Substitutions in a minibinder against a cyanobacterial GNAT family acetyltransferase

The target was a GNAT family acetyltransferase from Cyanobacteriota, possibly a single domain of the protein: MQLQVQLIRGDDSTFVNAYLVELAQKHVDDYLSLWKSRLNLYVQADKFWDWEFKLRFIASSSNREGYAIECEGETQGLMLMETQMHGSRITEGKRLVYIDGIATAPWNRQDVQRPPRYKGVGSLFLVFARTRSFELGYEGRVGLHSLPGTEKFYDNQGMLDLGQDEDYDDLVYFEYGVWRSYNKSSEGK

The starting design was a minibinder of 67 residues: MSQDDDRLDFILDKAVLYIASEESGLGPIEVLLVKKSAKGDKRTFKANLKDENGNRYEATLTAERIK

This is the structural model for those sequences.
């Protein structure tokens, strides 16, 4: 599977073609050779994430899916999702796509590189996760726990902030409910 | 504190998947929904299960990194 998408080049704000693909060994190799040392150097919250192990686990699991975004020959983002076991907190009893993790390349993170090389990687993953939610019959529902320091991003993407989850390391839980174009103004407007 | 302990989550995922697999010998088991929690180096899954007769169970599984 290969989906053509667009990123924004950080230095001049022009669009650049990119591709969303299934996670494969080449993306893990890029992570190990290019990302991991920089994530450690800049003390990133996801520096201990093991994408090699995540890839191996996906290969043996029917409820996990992995994806990568490629741009100009390099891996720009990685995502892992769980598709069967997680329930919505907005609509009790309904399944959702749970995002186990999103990681962007270190050169695409503002606290590592300014301007970031590319913008829009996380947004594309969220759009895709909603698409998968729809394809699975979950009506666009997506849930995740935000890493510390990324809460504003998910808020700006229109996810509902359901507060710190004291049962999950006090991480803030965010959720998209059922897909409707007007749901962004859910304050009764 | 690690924000990702892949090993703990995957240990518990594998345990839940094994329960629902033919290799378990338990017969058809449906995994309904799992409530997951995380506290530092500890993960807990509360898995809602249903057997072929419609009986419901909640299995609580915990994995913790020790060193």
């Amino acid at each position: 599977m290969q989906l053509q998408v667009q990123l924004i080049r950080g230095d001049d704000s022009t669009f650049v073609n990119a591709y969303l693909v299934e996670l494969a060994q080449k993306h893990v190799d890029d992570y190990l050779s290019l990302w991991k040392s920089r994530l450690n150097l800049y003390v990133q919250a996801d520096k201990f994430w093991d994408w090699e192990f995540k890839l191996r686990f996906i290969a043996s699991s029917s409820n996990r899916e992995g994806y990568a975004i490629e741009c100009e020959g390099e891996t720009q983002g990685l995502m892992l999702m769980e598709t069967q076991m997680h329930g919505s907190r907005i609509t009790e009893g309904k399944r959702l796509v749970y995002i186990d993790g999103i990681a962007t390349a270190p050169w695409n993170r503002q606290d590592v590189q300014r301007p970031p090389r590319y913008k829009g990687v996380g947004s594309l993953f969220l759009v895709f996760a909603r698409t998968r939610s729809f394809e699975l019959g979950y009506e666009g529902r997506v849930g995740l726990h935000s890493l510390p320091g990324t809460e504003k991003f998910y808020d700006n993407q229109g996810m509902l902030d359901l507060g710190q989850d004291e049962d999950y390391d006090d991480l803030v839980y965010f959720e998209y409910g059922v897909w409707r174009s007007y749901n962004k103004s859910s304050e009764g407007k | 504190m690690s924000q990702d302990d892949d090993r703990l989550d995957f240990i518990l995922d594998k345990a839940v998947l094994y329960i629902a697999s033919e290799e378990s010998g338990l017969g058809p088991i449906e995994v309904l929904l799992v409530k997951k929690s995380a506290k530092g180096d500890k993960r807990t899954f509360k898995a809602n299960l249903k057997d072929e007769n419609g009986n419901r169970y909640e299995a609580t599984l915990t994995a913790e990194r020790i060193k």

All structures and effects on binding described here came from computational prediction, not from experiments at the bench.

The first candidate carried F10M and was predicted to bind more tightly than the starting design. In the binder's first helix, F10 had rested against the target's F53, K54 and F57. Methionine kept both aromatic partners and let go of K54, while the binder's D13 gained a hydrogen bond to the target's N63. A flexible hydrophobic chain may have fitted against those rings more easily than another rigid ring. This design became the current lead.

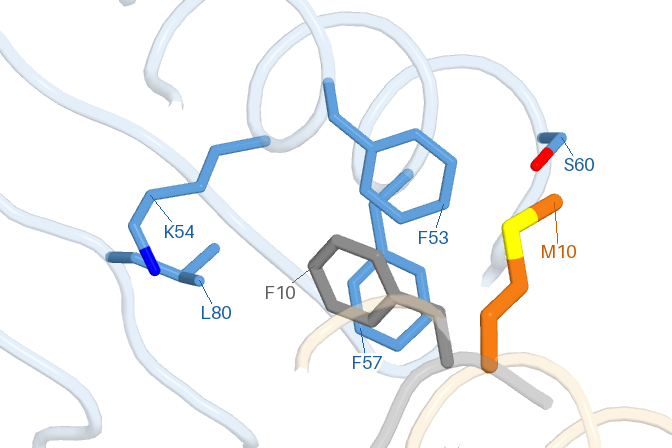
F10M beside the target's F53, K54 and F57, with the old side chain in gray, the new one in orange and target residues in blue. These views use one predicted model apiece and draw its polar contacts as dashes; the discussion ignores those that don't recur across predictions.

Next came V34I, in the binder's first strand, which was predicted to bind much more weakly. Valine and isoleucine both lay against the target's M85 and shared a backbone hydrogen bond with it, so the local contacts did not explain the drop. Elsewhere contacts shifted, and the binder's K39 lost a salt bridge to the target's D167. Valine was retained.

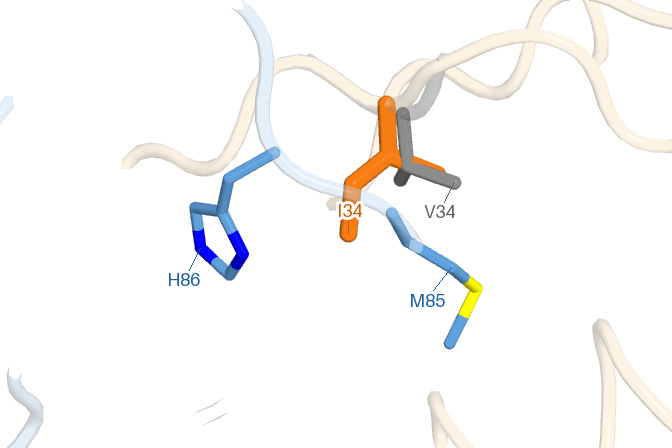
V34I with the target's M85 and H86.

With L33Y+G40H, the model predicted weaker binding than for the current lead. The binder's L33 had nestled against the target loop at G87, G93 and R95, whereas tyrosine only grazed M85, H86 and G87. In the binder loop after the strand, G40 had made a backbone hydrogen bond to the target's D169, and histidine found no lasting partner. Either larger side chain could have been the poor fit, and both were dropped.

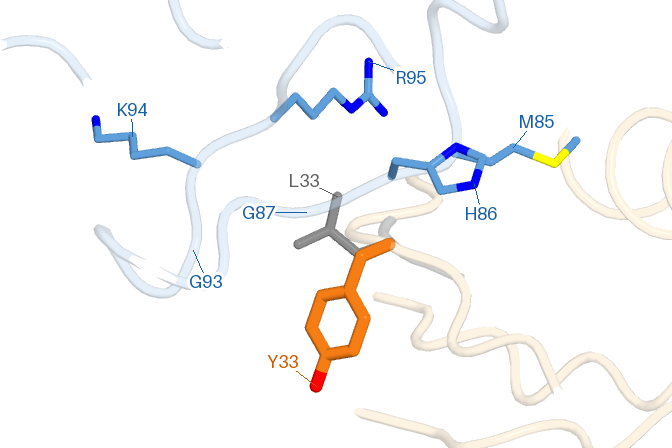
L33Y and the target's M85, H86, G87, G93, K94 and R95.

D6P, early in the first helix, was also predicted to bind more weakly. Aspartate had touched the target's F53 and K54 and formed a salt bridge with the lysine. Proline preserved the touch but had no charge to offer. The missing salt bridge was a plausible cause, although proline can also distort a helix. D6 stayed.

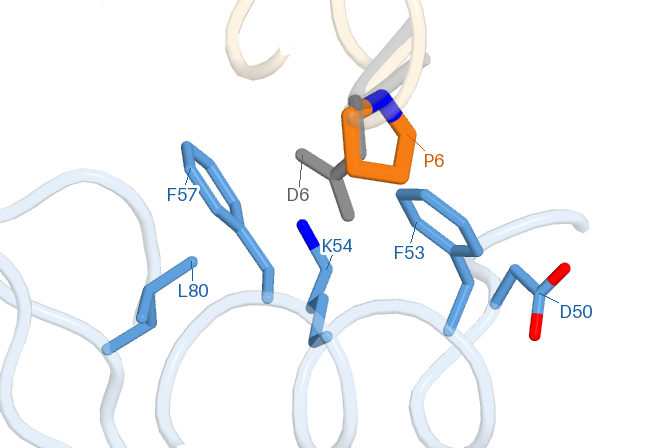
D6P near the target's F53, K54 and F57.

For D13E, further along that helix, predicted binding was about the same as for the current lead. Like aspartate, glutamate made a salt bridge to the target's R64 and a hydrogen bond to N63, and leaned against F57 and M85. The site apparently accepted an acid of either length. The substitution was not adopted at this point.

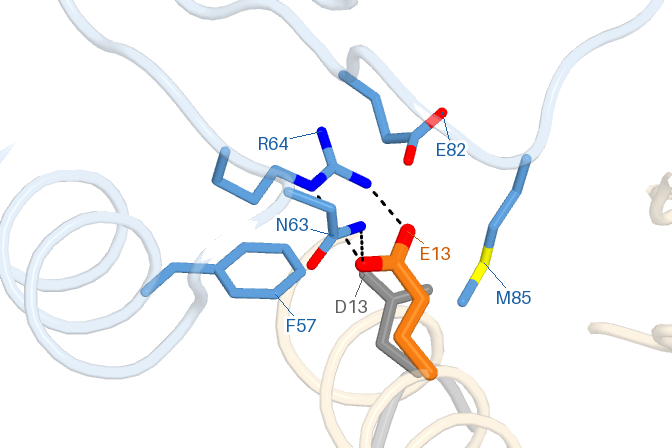
D13E with the target's F57, N63, R64, E82 and M85.

The E30D candidate was predicted to bind about as tightly as the current lead. Neither acid at this position in the first strand made a persistent contact with the target, which probably explained why shortening it mattered so little. E30 remained.

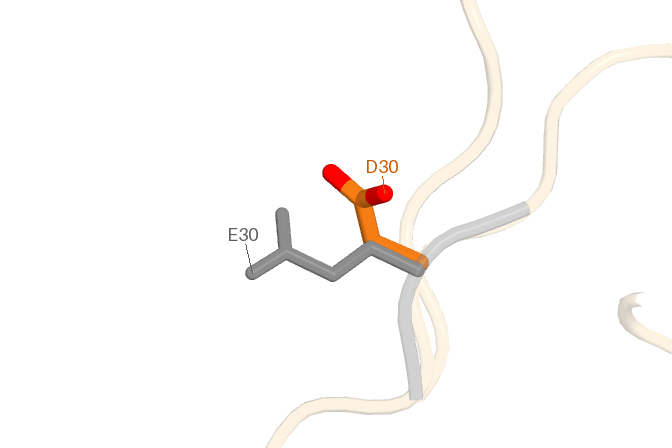
E30D, with no target residue near enough to be drawn.

Reversing a charge in the same strand with K36E gave a design predicted to bind far more weakly. Lysine had lain against the target's M85 and H86, close to the like charge of R64. Glutamate might have seemed a natural partner for that arginine, but the model could not place this binder reliably, leaving no new contacts to interpret. One possibility was that nearby target acids such as E82 made another negative charge unwelcome. The current lead was unchanged.

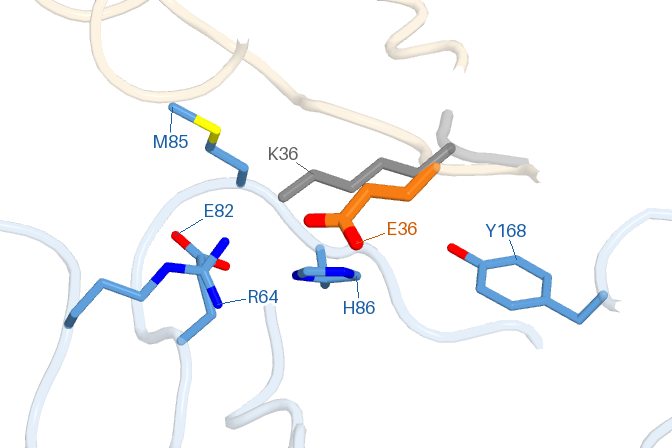
K36E laid onto the earlier design's pose, with the target's R64, E82, M85, H86 and Y168.

The following candidate combined D13E+K36T and was predicted to bind more tightly. The binder's E13 kept its links to the target's N63, R64 and M85, though it left F57 and sat near E82. Threonine at position 36 gave up lysine's contacts with M85 and H86 and instead hydrogen bonded to the target's Y168 through both side chain and backbone.

Because D13E alone had made little difference, the gain probably came from K36T, by itself or in concert with E13. Relieving the repulsion from R64 was unlikely to be the whole story, since K36E had removed the positive charge too. A small, neutral side chain able to hydrogen bond seemed to suit the spot. Both substitutions passed into the current lead.

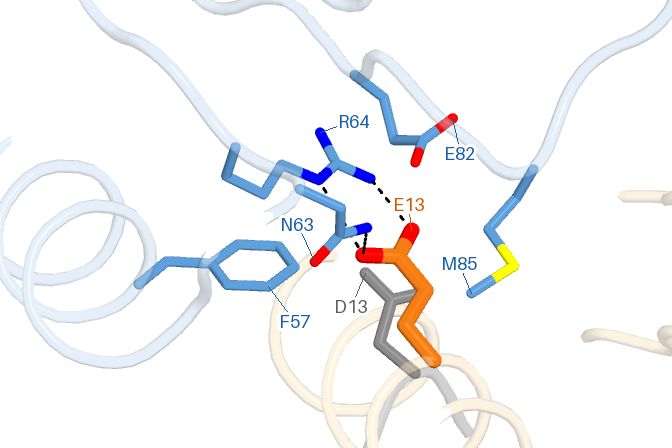
D13E, from the D13E+K36T candidate, with the target's N63, R64, E82 and M85.

Much weaker binding was predicted for E13L. Glutamate had engaged the target's N63 and R64 while touching M85, and with leucine no dependable arrangement of the complex emerged. Leucine could offer hydrophobic surface, but neither the hydrogen bond nor the salt bridge. Since both acids had worked here, those polar interactions were probably what the position needed. E13 was kept.

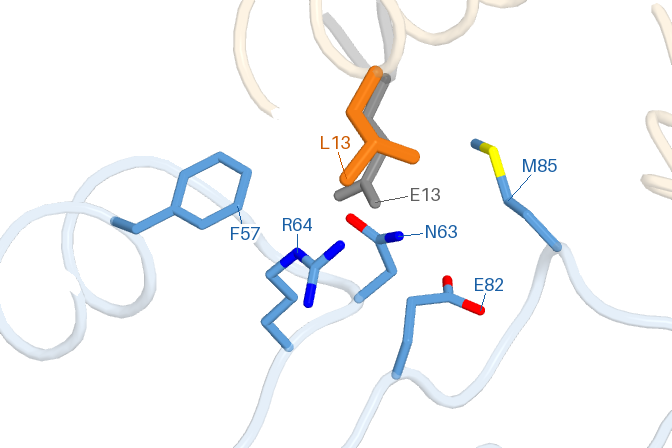
E13L among the target's F57, N63, R64, E82 and M85.

The pair D4Q+L32Q was predicted to bind more weakly than the current lead. Near the start of the helix, D4 had only brushed the target's D50, and glutamine made no regular contact. In the strand, L32 had been in faint contact with the target's R95, and its replacement skimmed M85, G87 and G93 through R95 without settling. The binder's V34 also lost its side-chain contact with M85. The cost could not be assigned to either substitution, and neither was carried forward.

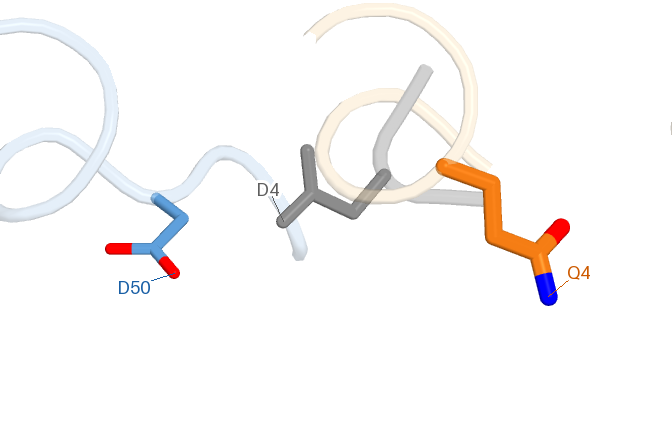
D4Q and the target's D50.

Q3N left predicted binding essentially unchanged. Neither glutamine nor the shorter asparagine held on to the target from this end of the helix, consistent with a position that contributed little in these designs. Q3 stayed in place.

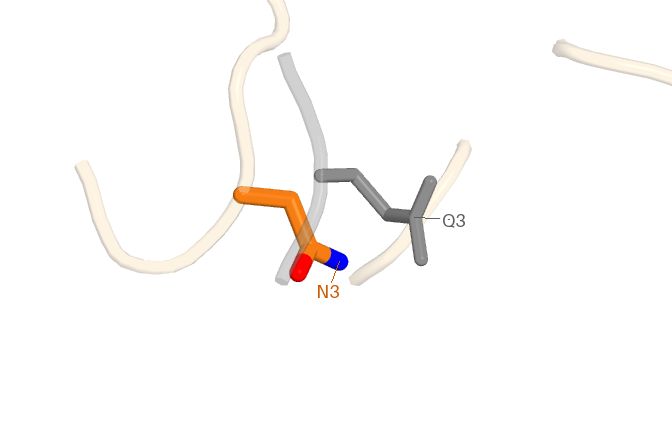
Q3N, with no target residue within drawing range.

Trimming a strand residue with V31A produced a candidate predicted to bind more tightly. Position 31 hydrogen bonded to the target's R95 through its backbone both before and after, so the difference appeared in other residues. The binder's L32 now settled against the target's G87 and G93, and its K14 gained a hydrogen bond to the target's S61, although some contacts with M85, Y168 and D169 were lost. The smaller side chain may have let the strand sit better against the target loop. This candidate became the current lead.

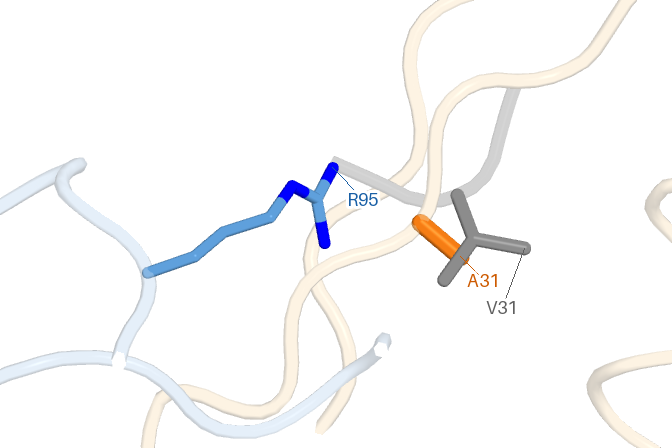
V31A next to the target's R95.

One position along, L32V was predicted to bind far more weakly. Leucine had reached the target's G87, G93 and R95, but valine made only glancing contact with R95. Its binder neighbors loosened too: A31 lost the backbone hydrogen bond to R95, and L33 lost both its contact with H86 and its backbone pairing with G87. Leucine's reach and hydrophobic shape probably helped seat this stretch, which also fitted the earlier result for the pair containing L32Q. L32 was retained.

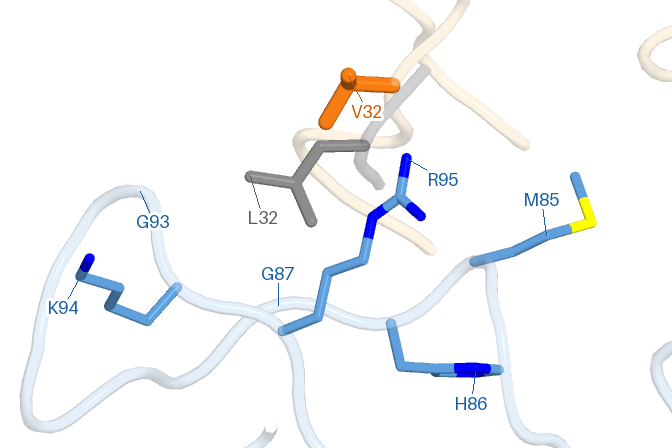
L32V with the target's M85, H86, G87, G93, K94 and R95.

Back in the helix, D6K led to a prediction of much weaker binding. Aspartate had paired with the target's K54 despite lying near the acidic D100. Lysine switched partners, forming a salt bridge with D100 and touching F53 and F57, while the binder's T36 lost its hold on the target's Y168. The new salt bridge evidently did not compensate. Together with D6P, this suggested that the pairing with K54 was the valuable one, and D6 was kept.

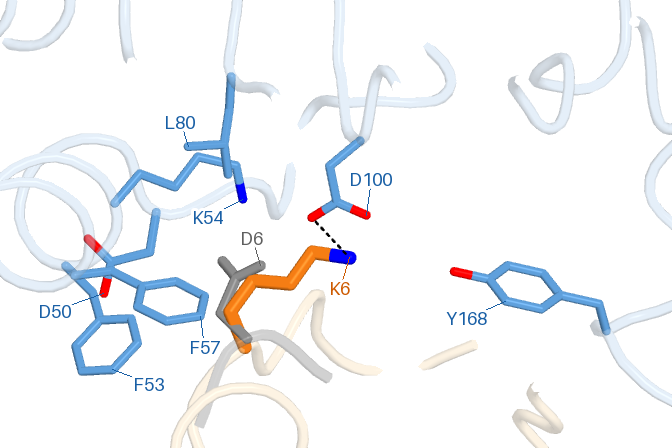
D6K with the target's F53, K54, F57 and D100.

The D9Y candidate was likewise predicted to bind far more weakly. In the helix, D9 had rested against the target's F57, close to the like charge of D100. Tyrosine removed that apparent repulsion and hydrogen bonded to the target's Y168, but left F57, which the binder's E13 now touched. The bulky ring may have disturbed how the helix sat, though the contacts did not clearly account for so large a loss. The substitution was not kept.

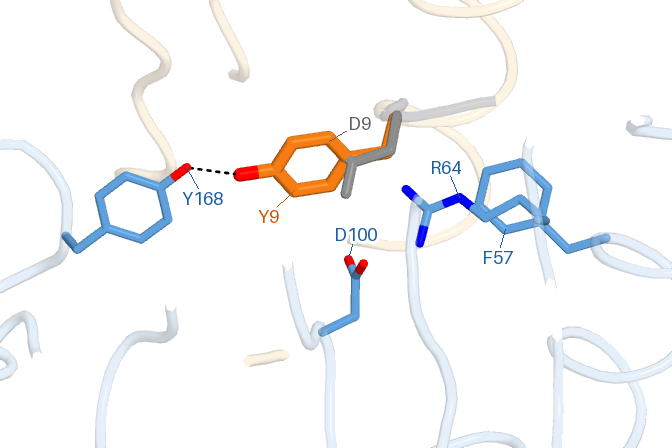
D9Y with the target's F57, R64, D100 and Y168.

The best design overall carried F10M+D13E+V31A+K36T and was predicted to bind far more tightly than the starting design: MSQDDDRLDMILEKAVLYIASEESGLGPIEALLVKTSAKGDKRTFKANLKDENGNRYEATLTAERIK

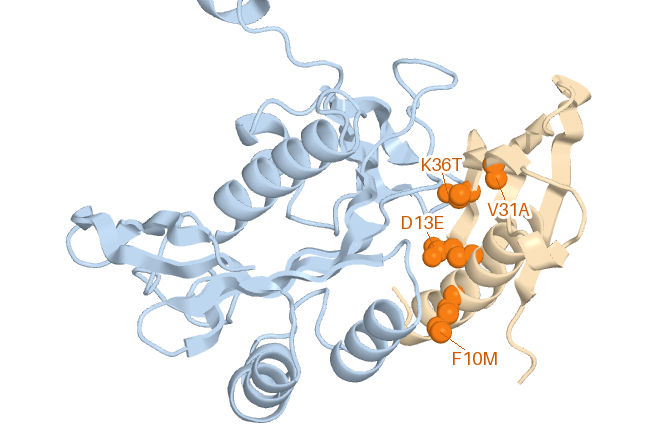
The whole final complex, with the target in pale blue, the binder in pale orange and side chains that differ from the start as orange spheres.

Taken together, the predictions favored a binder that engaged this target with both a helix and a strand. On the helix, they favored an acid at position 6 for the target's K54, methionine at 10 against F53 and F57, and either acid at 13 for N63 and R64. The binder's V16 and L17, never varied, supplied hydrophobic contact with the target's M85.

On the strand, they favored a small residue at 31, leucines at 32 and 33 along the target's M85 to R95 loop, valine at 34, and a small, neutral hydrogen bonding residue at 36 facing Y168. The binder's K35 and K39 complemented the target's D167, while positions 3 and 30 tolerated conservative changes.

The predictions argued against losing the acids at 6 and 13, placing glutamate at 36, shortening L32, and adding bulk at 9 or 34. Enlarging 33 and 40 together was disfavored as well. A nearby like charge was not reason enough to replace a residue, since the tested replacements of D6 and D9 were all predicted to bind more weakly.